Sequence changes in a minibinder against a putative phosphoenolpyruvate synthase regulatory protein

The target is a putative phosphoenolpyruvate synthase regulatory protein from Thiocapsa roseopersicina.

Target sequence: MNRTVFFVSESTGITAETLGHSLLSQFDTIDFEQVYMPYINTDLRAKALTQRMQEAADRDGVRPIVFATMLNNEIREILESGNCYYVELFEGFVEPLSRELGVPPSRKSGRSHAITKPSYYTKRIEAINFAMANDDGIRPDNFHRADVVLIGVSRSGKTPTCLYLAMHYGLRSANYPVTEEDFERGDVPQLVWDCRHKLFALTIDPQRLQLIREERRPGSSYASLARCQDDIRMAAQIYKRLQIPVLNTTSQSIEEISSHIIKALRGSGEH

Starting binder sequence: DDDDDDFDFFDNEEFREELLRTIREIEKNIEELFFLKENIDDEEEKQIIEEEINFRIKVLVKLEKLYYNGQ

In silico complex, binder last:
């Protein structure tokens, strides 16, 4: 199910985004397409947004939700005339609460904070960049920042799985390719041990691995079945030592693998 | 690179669909940010928006390369 949500403000939009996200969190089974629309402070911009509302409604088959903090009644009336489910947060929640508390709502001290504050969409873009920057494990100082770390042999599916987790779930994902030094030691660096609580292993059937390696380096000993079998076996011993979950990518889709990871992360966090 | 873990991209239709969807969303967000930038007078806010646009373009280029090189 795809439904569009606009966060609309006359200025920075921090309030609309913050409150809107809190409300949407109650409906975690729905996949919302979130659109950030600050500085809707002219009739022209409001009218343009109503056209965007109609386009979203046509695409989704259901009118978009609009979370707004609008003080200007003329602009609000234009937005309310659009094809949307309009939710005015300022009059309904922020203004009454401000009166009860005797404190004005927080305003950014500089306008830069609103644009740089992480929104759900900004966090997803950052997660995507994070996944691509940590593809080969060269940035060990980022493992502590990752939401999840994948470990596996070369060609076991770590990179696309990390990227899918970022694109679909907004998770910062890092990967650690098992090295020849790791095989020789039968162990991994302390950095990998430190993230064990969020570490998942990807494995693959040796015959499937052989096919993938043969396409990349035809006729090499790297692509031999015996080498693939050895690599998978040595990696499995490391995973057993780490006592981490192992997921086989041979016959499971990236979506299925990612779903298992998400479920495990949420179950672990419930403790 | 030698230990590139970009495996079997063509055999995962679900991944390609998600990748293309993500590309389209980023393109749309970049258009939205350009619209916003053109309608702001404050130079500091313009610069912040421009940095956000540039960051998204950087990510977009990498995703497009991945999607089209997987053909």

All structures and changes in binding described here are predicted, not measured.

(1) If the binder undergoes Asp4→Tyr, Glu32→Asp and Ile49→Leu, its complex is predicted to form about as readily. In the binder's N-terminal loop, Tyr4 gives up a backbone hydrogen bond to target Arg155 and a salt bridge to target Arg216. Asp32 in helix 1 gains a salt bridge to target Arg52, and Leu49 in helix 2 rests more fully on target Ile115. Gains and losses may cancel, and the starting design remains the running best.

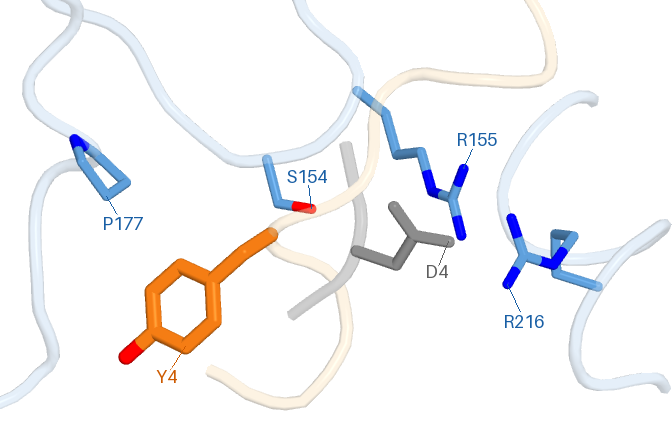
Asp4→Tyr near target Ser154, Arg155, Pro177 and Arg216, with the old side chain gray, the new one orange and target residues blue. Only one of the repeated predictions is pictured each time, with dashes for its possible hydrogen bonds; some don't hold up in repeat predictions, and the text doesn't count them.

(2) For Asn29→Glu in helix 1, the predicted affinity is improved. Like the asparagine, Glu29 lies against target Tyr121, but it adds a salt bridge to target Arg124. Its extra length and negative charge plausibly account for the gain, although binder Asp5 also picks up contact with target Thr159. This candidate becomes the running best.

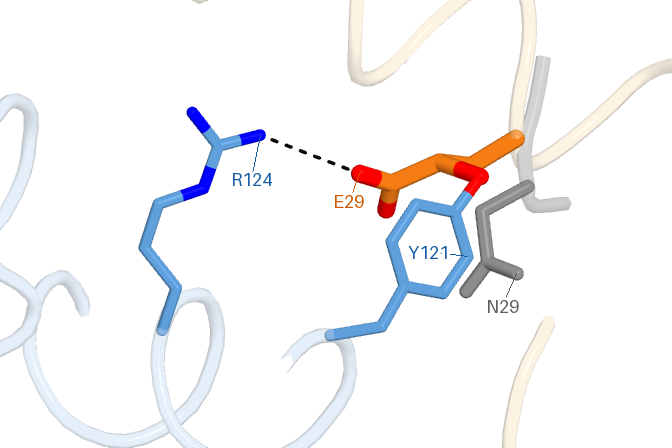
Asn29→Glu with target Tyr121 and Arg124.

(3) The variant with Asp2→Glu, Phe9→Val, Glu18→Asp and Glu25→Phe is expected to bind far worse. In the loop, Val9 meets target residues 155–157, losing the phenylalanine's hydrophobic contacts with target Pro160 and Ile254, while Glu2 finds no lasting partner. In helix 1, the shorter Asp18 still hydrogen-bonds to target His168 but no longer lies along Tyr164 and Met167, and Phe25 forfeits the salt bridge to target Arg124. The binder shifts, no single loss can be blamed, and the changes are dropped.

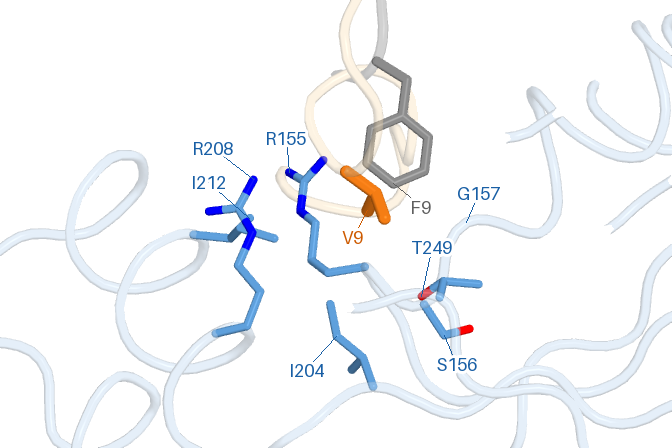
Phe9→Val near target Arg155, Ser156 and Gly157, with the old binder laid onto the new pose.

(4) The combined effect of Glu25→Ile, Glu29→Asp, Asn39→Val and Ile40→Met is computed to be unfavorable for binding. Both helix 1 salt bridges to target Arg124 disappear, and the binder moves: Ile25 meets target Ser11 and Tyr39, and Asp29 hydrogen-bonds to target Thr12. Where helix 1 runs into a loop, previously unengaged positions now reach target Leu19, Met40 more faintly than Val39. These new contacts apparently cannot replace the ion pairs, and the running best stands.

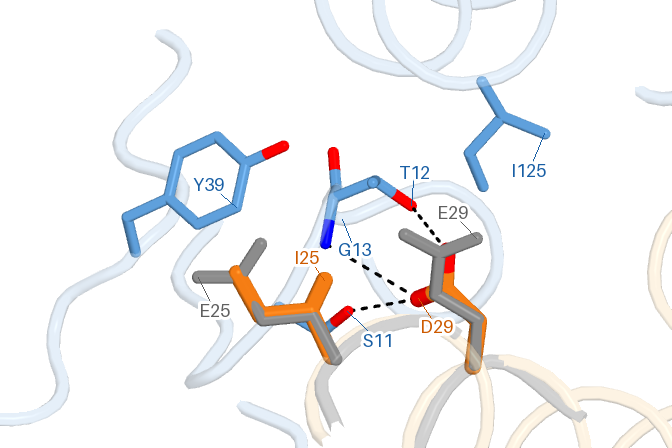
Glu29→Asp and Glu25→Ile near target Ser11, Thr12 and Tyr39, with the old binder laid onto the new pose.

(5) Against the running best, Glu29→Met, Glu32→Ala and Phe35→Val, all in helix 1, give much weaker predicted binding. In a shifted pose, Met29 touches target Thr12, Tyr39, Tyr121 and Ile125 but cannot pair with Arg124. Ala32 settles on target Pro38, and Val35 loses the phenylalanine's contact with target Met37. Broader nonpolar contact at position 29 does not rescue this combination, which is discarded.

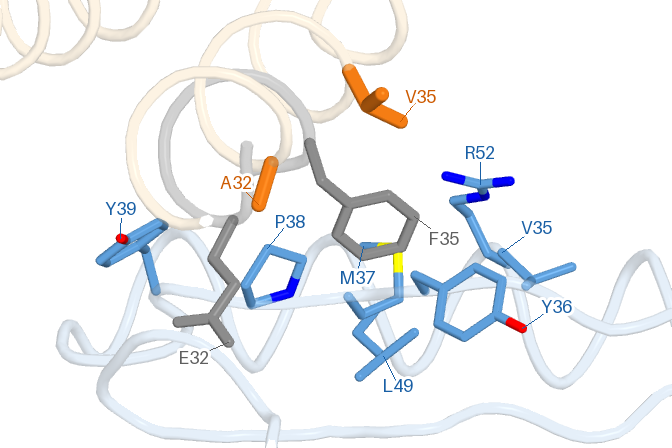
Phe35→Val and Glu32→Ala near target Tyr36, Met37 and Pro38.

(6) Our model suggests that Glu32→Tyr, Glu52→Leu and Arg56→Leu greatly hinder recognition of the target. Tyr32 goes from grazing target Tyr121, as a glutamate, to hydrogen-bonding with target Glu10 and lying against Ser11 and Leu71. In helix 2, Leu52 reaches target Thr18, and Leu56 keeps the arginine's contact with target Ile125. The binder is displaced, however, and its Phe55 and Val59 lose contact with target Glu126 and Ile125, respectively, which may explain the decline. None of the changes is kept.

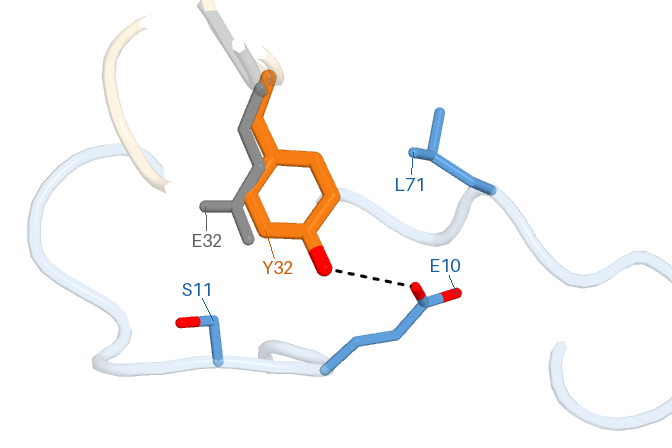
Glu32→Tyr with target Glu10, Ser11 and Leu71, the old binder laid onto the new pose.

(7) If the binder undergoes Asp5→His, Asp6→Glu, Phe55→Leu and Leu63→Trp, the complex is expected to form far less readily. Asp5 had hydrogen-bonded to the backbone of target Arg155, Gly157 and Lys158 and paired with the lysine's charge, an arrangement well suited to a carboxylate. His5 turns to target Asp136 instead, and Glu6 keeps a salt bridge to target Arg216 but not Arg155. In helix 2, Leu55 leaves target Ile125, Glu126 and Asn129 for Pro118, while the bulky Trp63 abandons target Met132 and Leu163. With both regions disturbed, the binder docks differently, and the candidate is set aside.

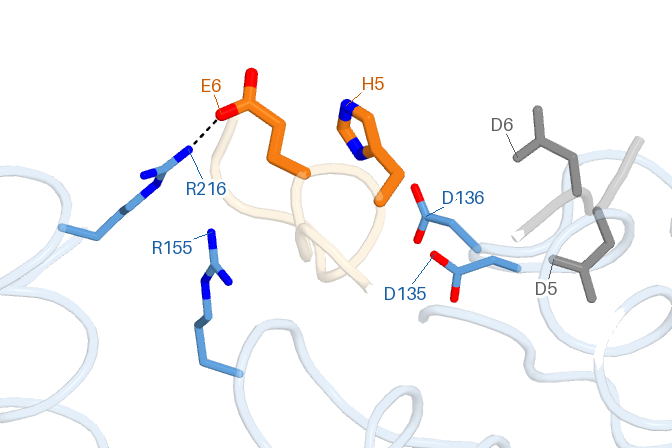
Asp5→His and Asp6→Glu near target Asp136, Arg155 and Arg216, with the old binder laid onto the new pose.

(8) For Phe35→Trp in helix 1, the predicted affinity is essentially unaltered. The larger ring keeps target Met37 and also reaches Ile40, Ala48, Leu49 and Arg52. The added contact brings no evident benefit, suggesting that this patch contributes little, and Phe35 stays in the running best.

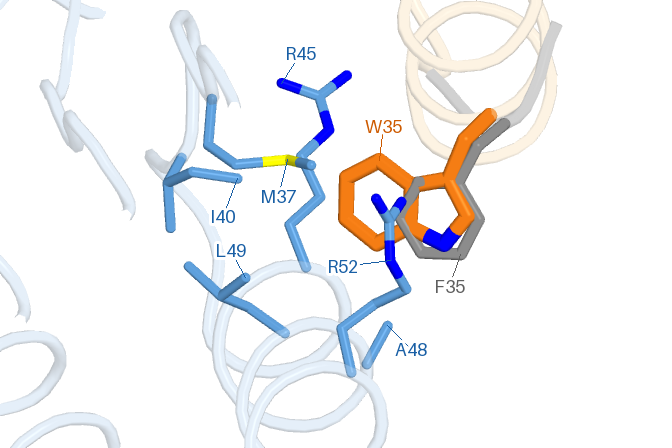
Phe35→Trp with target Met37, Ile40, Ala48, Leu49 and Arg52.

(9) The variant with Glu14→Pro, Phe15→Tyr, Ile49→Leu and Lys62→Gln is predicted to bind better. Early in helix 1, where proline is readily tolerated, Pro14 gives up a hydrogen bond to target Ser253 but rests on target Glu255, removing a close pairing of negative charges. In a shifted pose, Tyr15 retains the ring's contacts with target Pro160, Leu163, Met167 and Ile254, though not Tyr164. In helix 2, Leu49 has no persistent contact, and Gln62 lies on target Met132 as the lysine did. Relief of repulsion is a plausible but unisolated cause, and all four changes enter the running best.

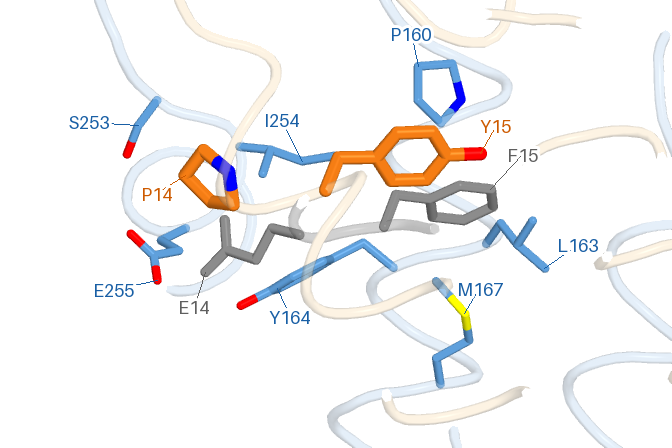
Phe15→Tyr and Glu14→Pro near target Pro160, Leu163, Met167, Ile254 and Glu255.

(10) The combined effect of Asp6→His, Lys28→Ser and Phe35→Ile is computed to be favorable for binding. None of the three old residues holds a stable contact in the running best. As the pose adjusts, His6 in the loop settles on target Thr159 and Ile35 in helix 1 on target Phe90, while Ser28 stays free. Binder Tyr15 also exchanges target Leu163 for Tyr164. The new packing may underlie the gain, and all three changes are carried forward.

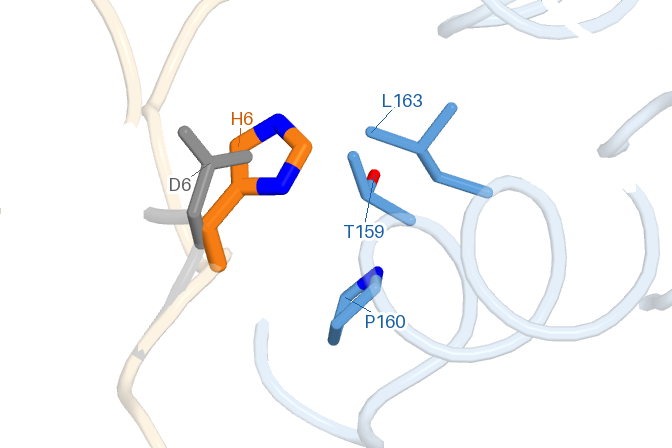
Asp6→His with target Thr159, Pro160 and Leu163, the old binder laid onto the new pose.

(11) Against the running best, His6→Asp, Leu19→Met and Glu32→Leu give weaker predicted binding. Asp6 trades target Thr159 for salt bridges to Arg155 and Arg216. In helix 1, Met19 keeps target Met167, and Leu32 newly meets target Arg45 and Ala48. The pose shifts, and binder Asp8 loses its salt bridge to target Arg155, its backbone hydrogen bond to Arg208 and its contact with Ile212. The two aspartates may compete for the same arginine. The running best is retained.

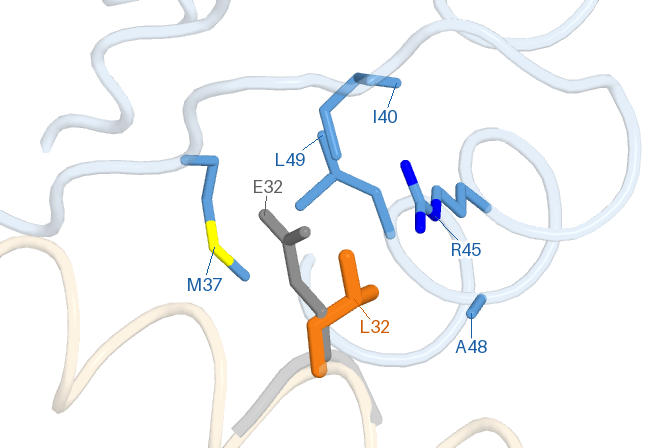
Glu32→Leu near target Arg45 and Ala48, with the old binder laid onto the new pose.

(12) Our model suggests that Asp1→Asn, Thr22→Lys, Arg24→Tyr and Ile40→Pro severely hinder recognition of the target. No reliable complex emerges, so new contacts cannot be assigned. Of the old residues, only Thr22 in helix 1 had a firm contact, with target Met167. A long, charged lysine may fit poorly there, or proline may distort the loop between the helices, but both ideas are conjecture. The changes are dropped.

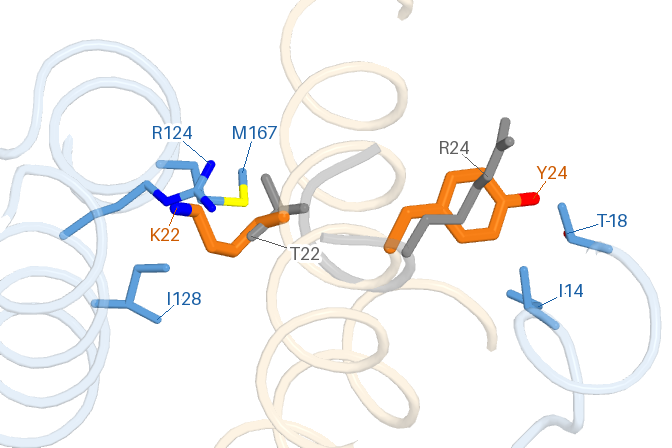
Thr22→Lys and Arg24→Tyr near target Arg124, Ile128 and Met167, with the variant laid onto the earlier design's pose.

(13) If the binder undergoes His6→Asp, Phe9→Ala and Tyr15→Leu, the complex is predicted to form less readily. In a shifted pose, Asp6 hydrogen-bonds to the backbone of target Arg155, Ser156 and Lys158 and pairs with the lysine. Ala9, however, only brushes the target, whereas the phenylalanine covered Gly157, Pro160, Thr249, Ser253 and Ile254. Leu15 keeps target Pro160 and Tyr164 but loses Met167 and Ile254. Removing two aromatic rings likely outweighs the polar gains, and the running best stands.

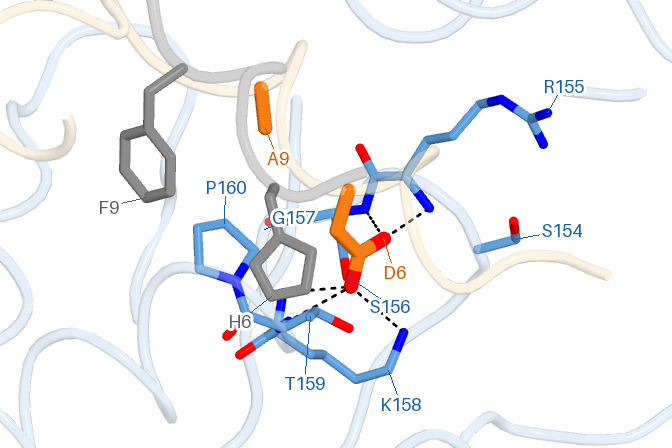
Phe9→Ala and His6→Asp beside target residues Ser154 through Pro160.

(14) For Phe7→Met in the N-terminal loop, the predicted affinity is compromised. Neither side chain holds a steady target contact, so direct interactions do not explain the result. The binder shifts: its Asp4 gains a hydrogen bond to the backbone of target Arg155, but Asp5 and Asp8 lose that arginine, and Asp8 also loses target Arg208. The ring may help shape the loop, and Phe7 is kept.

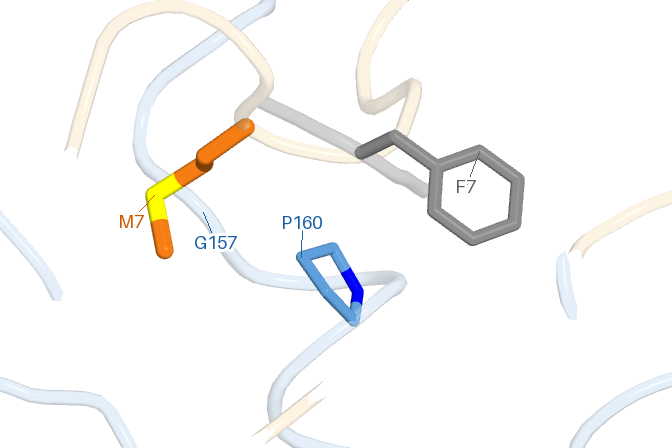
Phe7→Met near target Gly157 and Pro160.

The best design overall is candidate 10, predicted to bind far better than the start and with a confidently modelled interface. It carries Asp6→His, Glu14→Pro, Phe15→Tyr, Lys28→Ser, Asn29→Glu, Phe35→Ile, Ile49→Leu and Lys62→Gln.

Final binder sequence: DDDDDHFDFFDNEPYREELLRTIREIESEIEELFILKENIDDEEEKQILEEEINFRIKVLVQLEKLYYNGQ

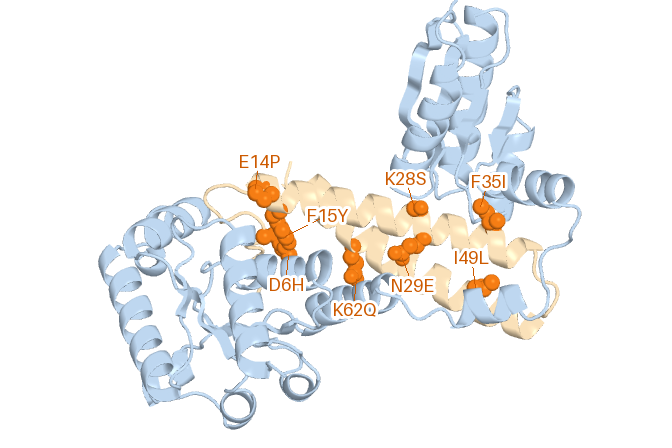
The final complex, with the target pale blue, the binder pale orange and side chains that differ from the start shown as orange spheres.

The predictions favor an N-terminal loop that offers aspartates at binder positions 5 and 8 to the region around target Arg155, with histidine at 6 and phenylalanine retained at 7. They favor aromatic rings at binder positions 9 and 15 against target Pro160 and Ile254, and an uncharged residue such as proline at 14, beside target Glu255. Along helix 1, binder Glu18, Leu19 and Thr22 cover target Met167, with Glu18 also hydrogen-bonding to His168. Glutamates suit binder positions 25 and 29 near target Tyr121 and Arg124, although only Glu25 holds the salt bridge in the final model. In helix 2, the nonpolar Phe55, Val59 and Leu63 cover target Ile125 and Ile128, and Ile48 and Leu49 cover target Ile115.

The predictions disfavor shrinking the rings at binder positions 9 and 15, replacing the glutamates at 25 and 29, and combining changes to Asp5 with changes to the helix 2 hydrophobic face. Most of this evidence comes from grouped changes, so individual preferences remain inferences. Extra contacts from binder positions 32 and 35 are not in themselves enough to improve predicted binding.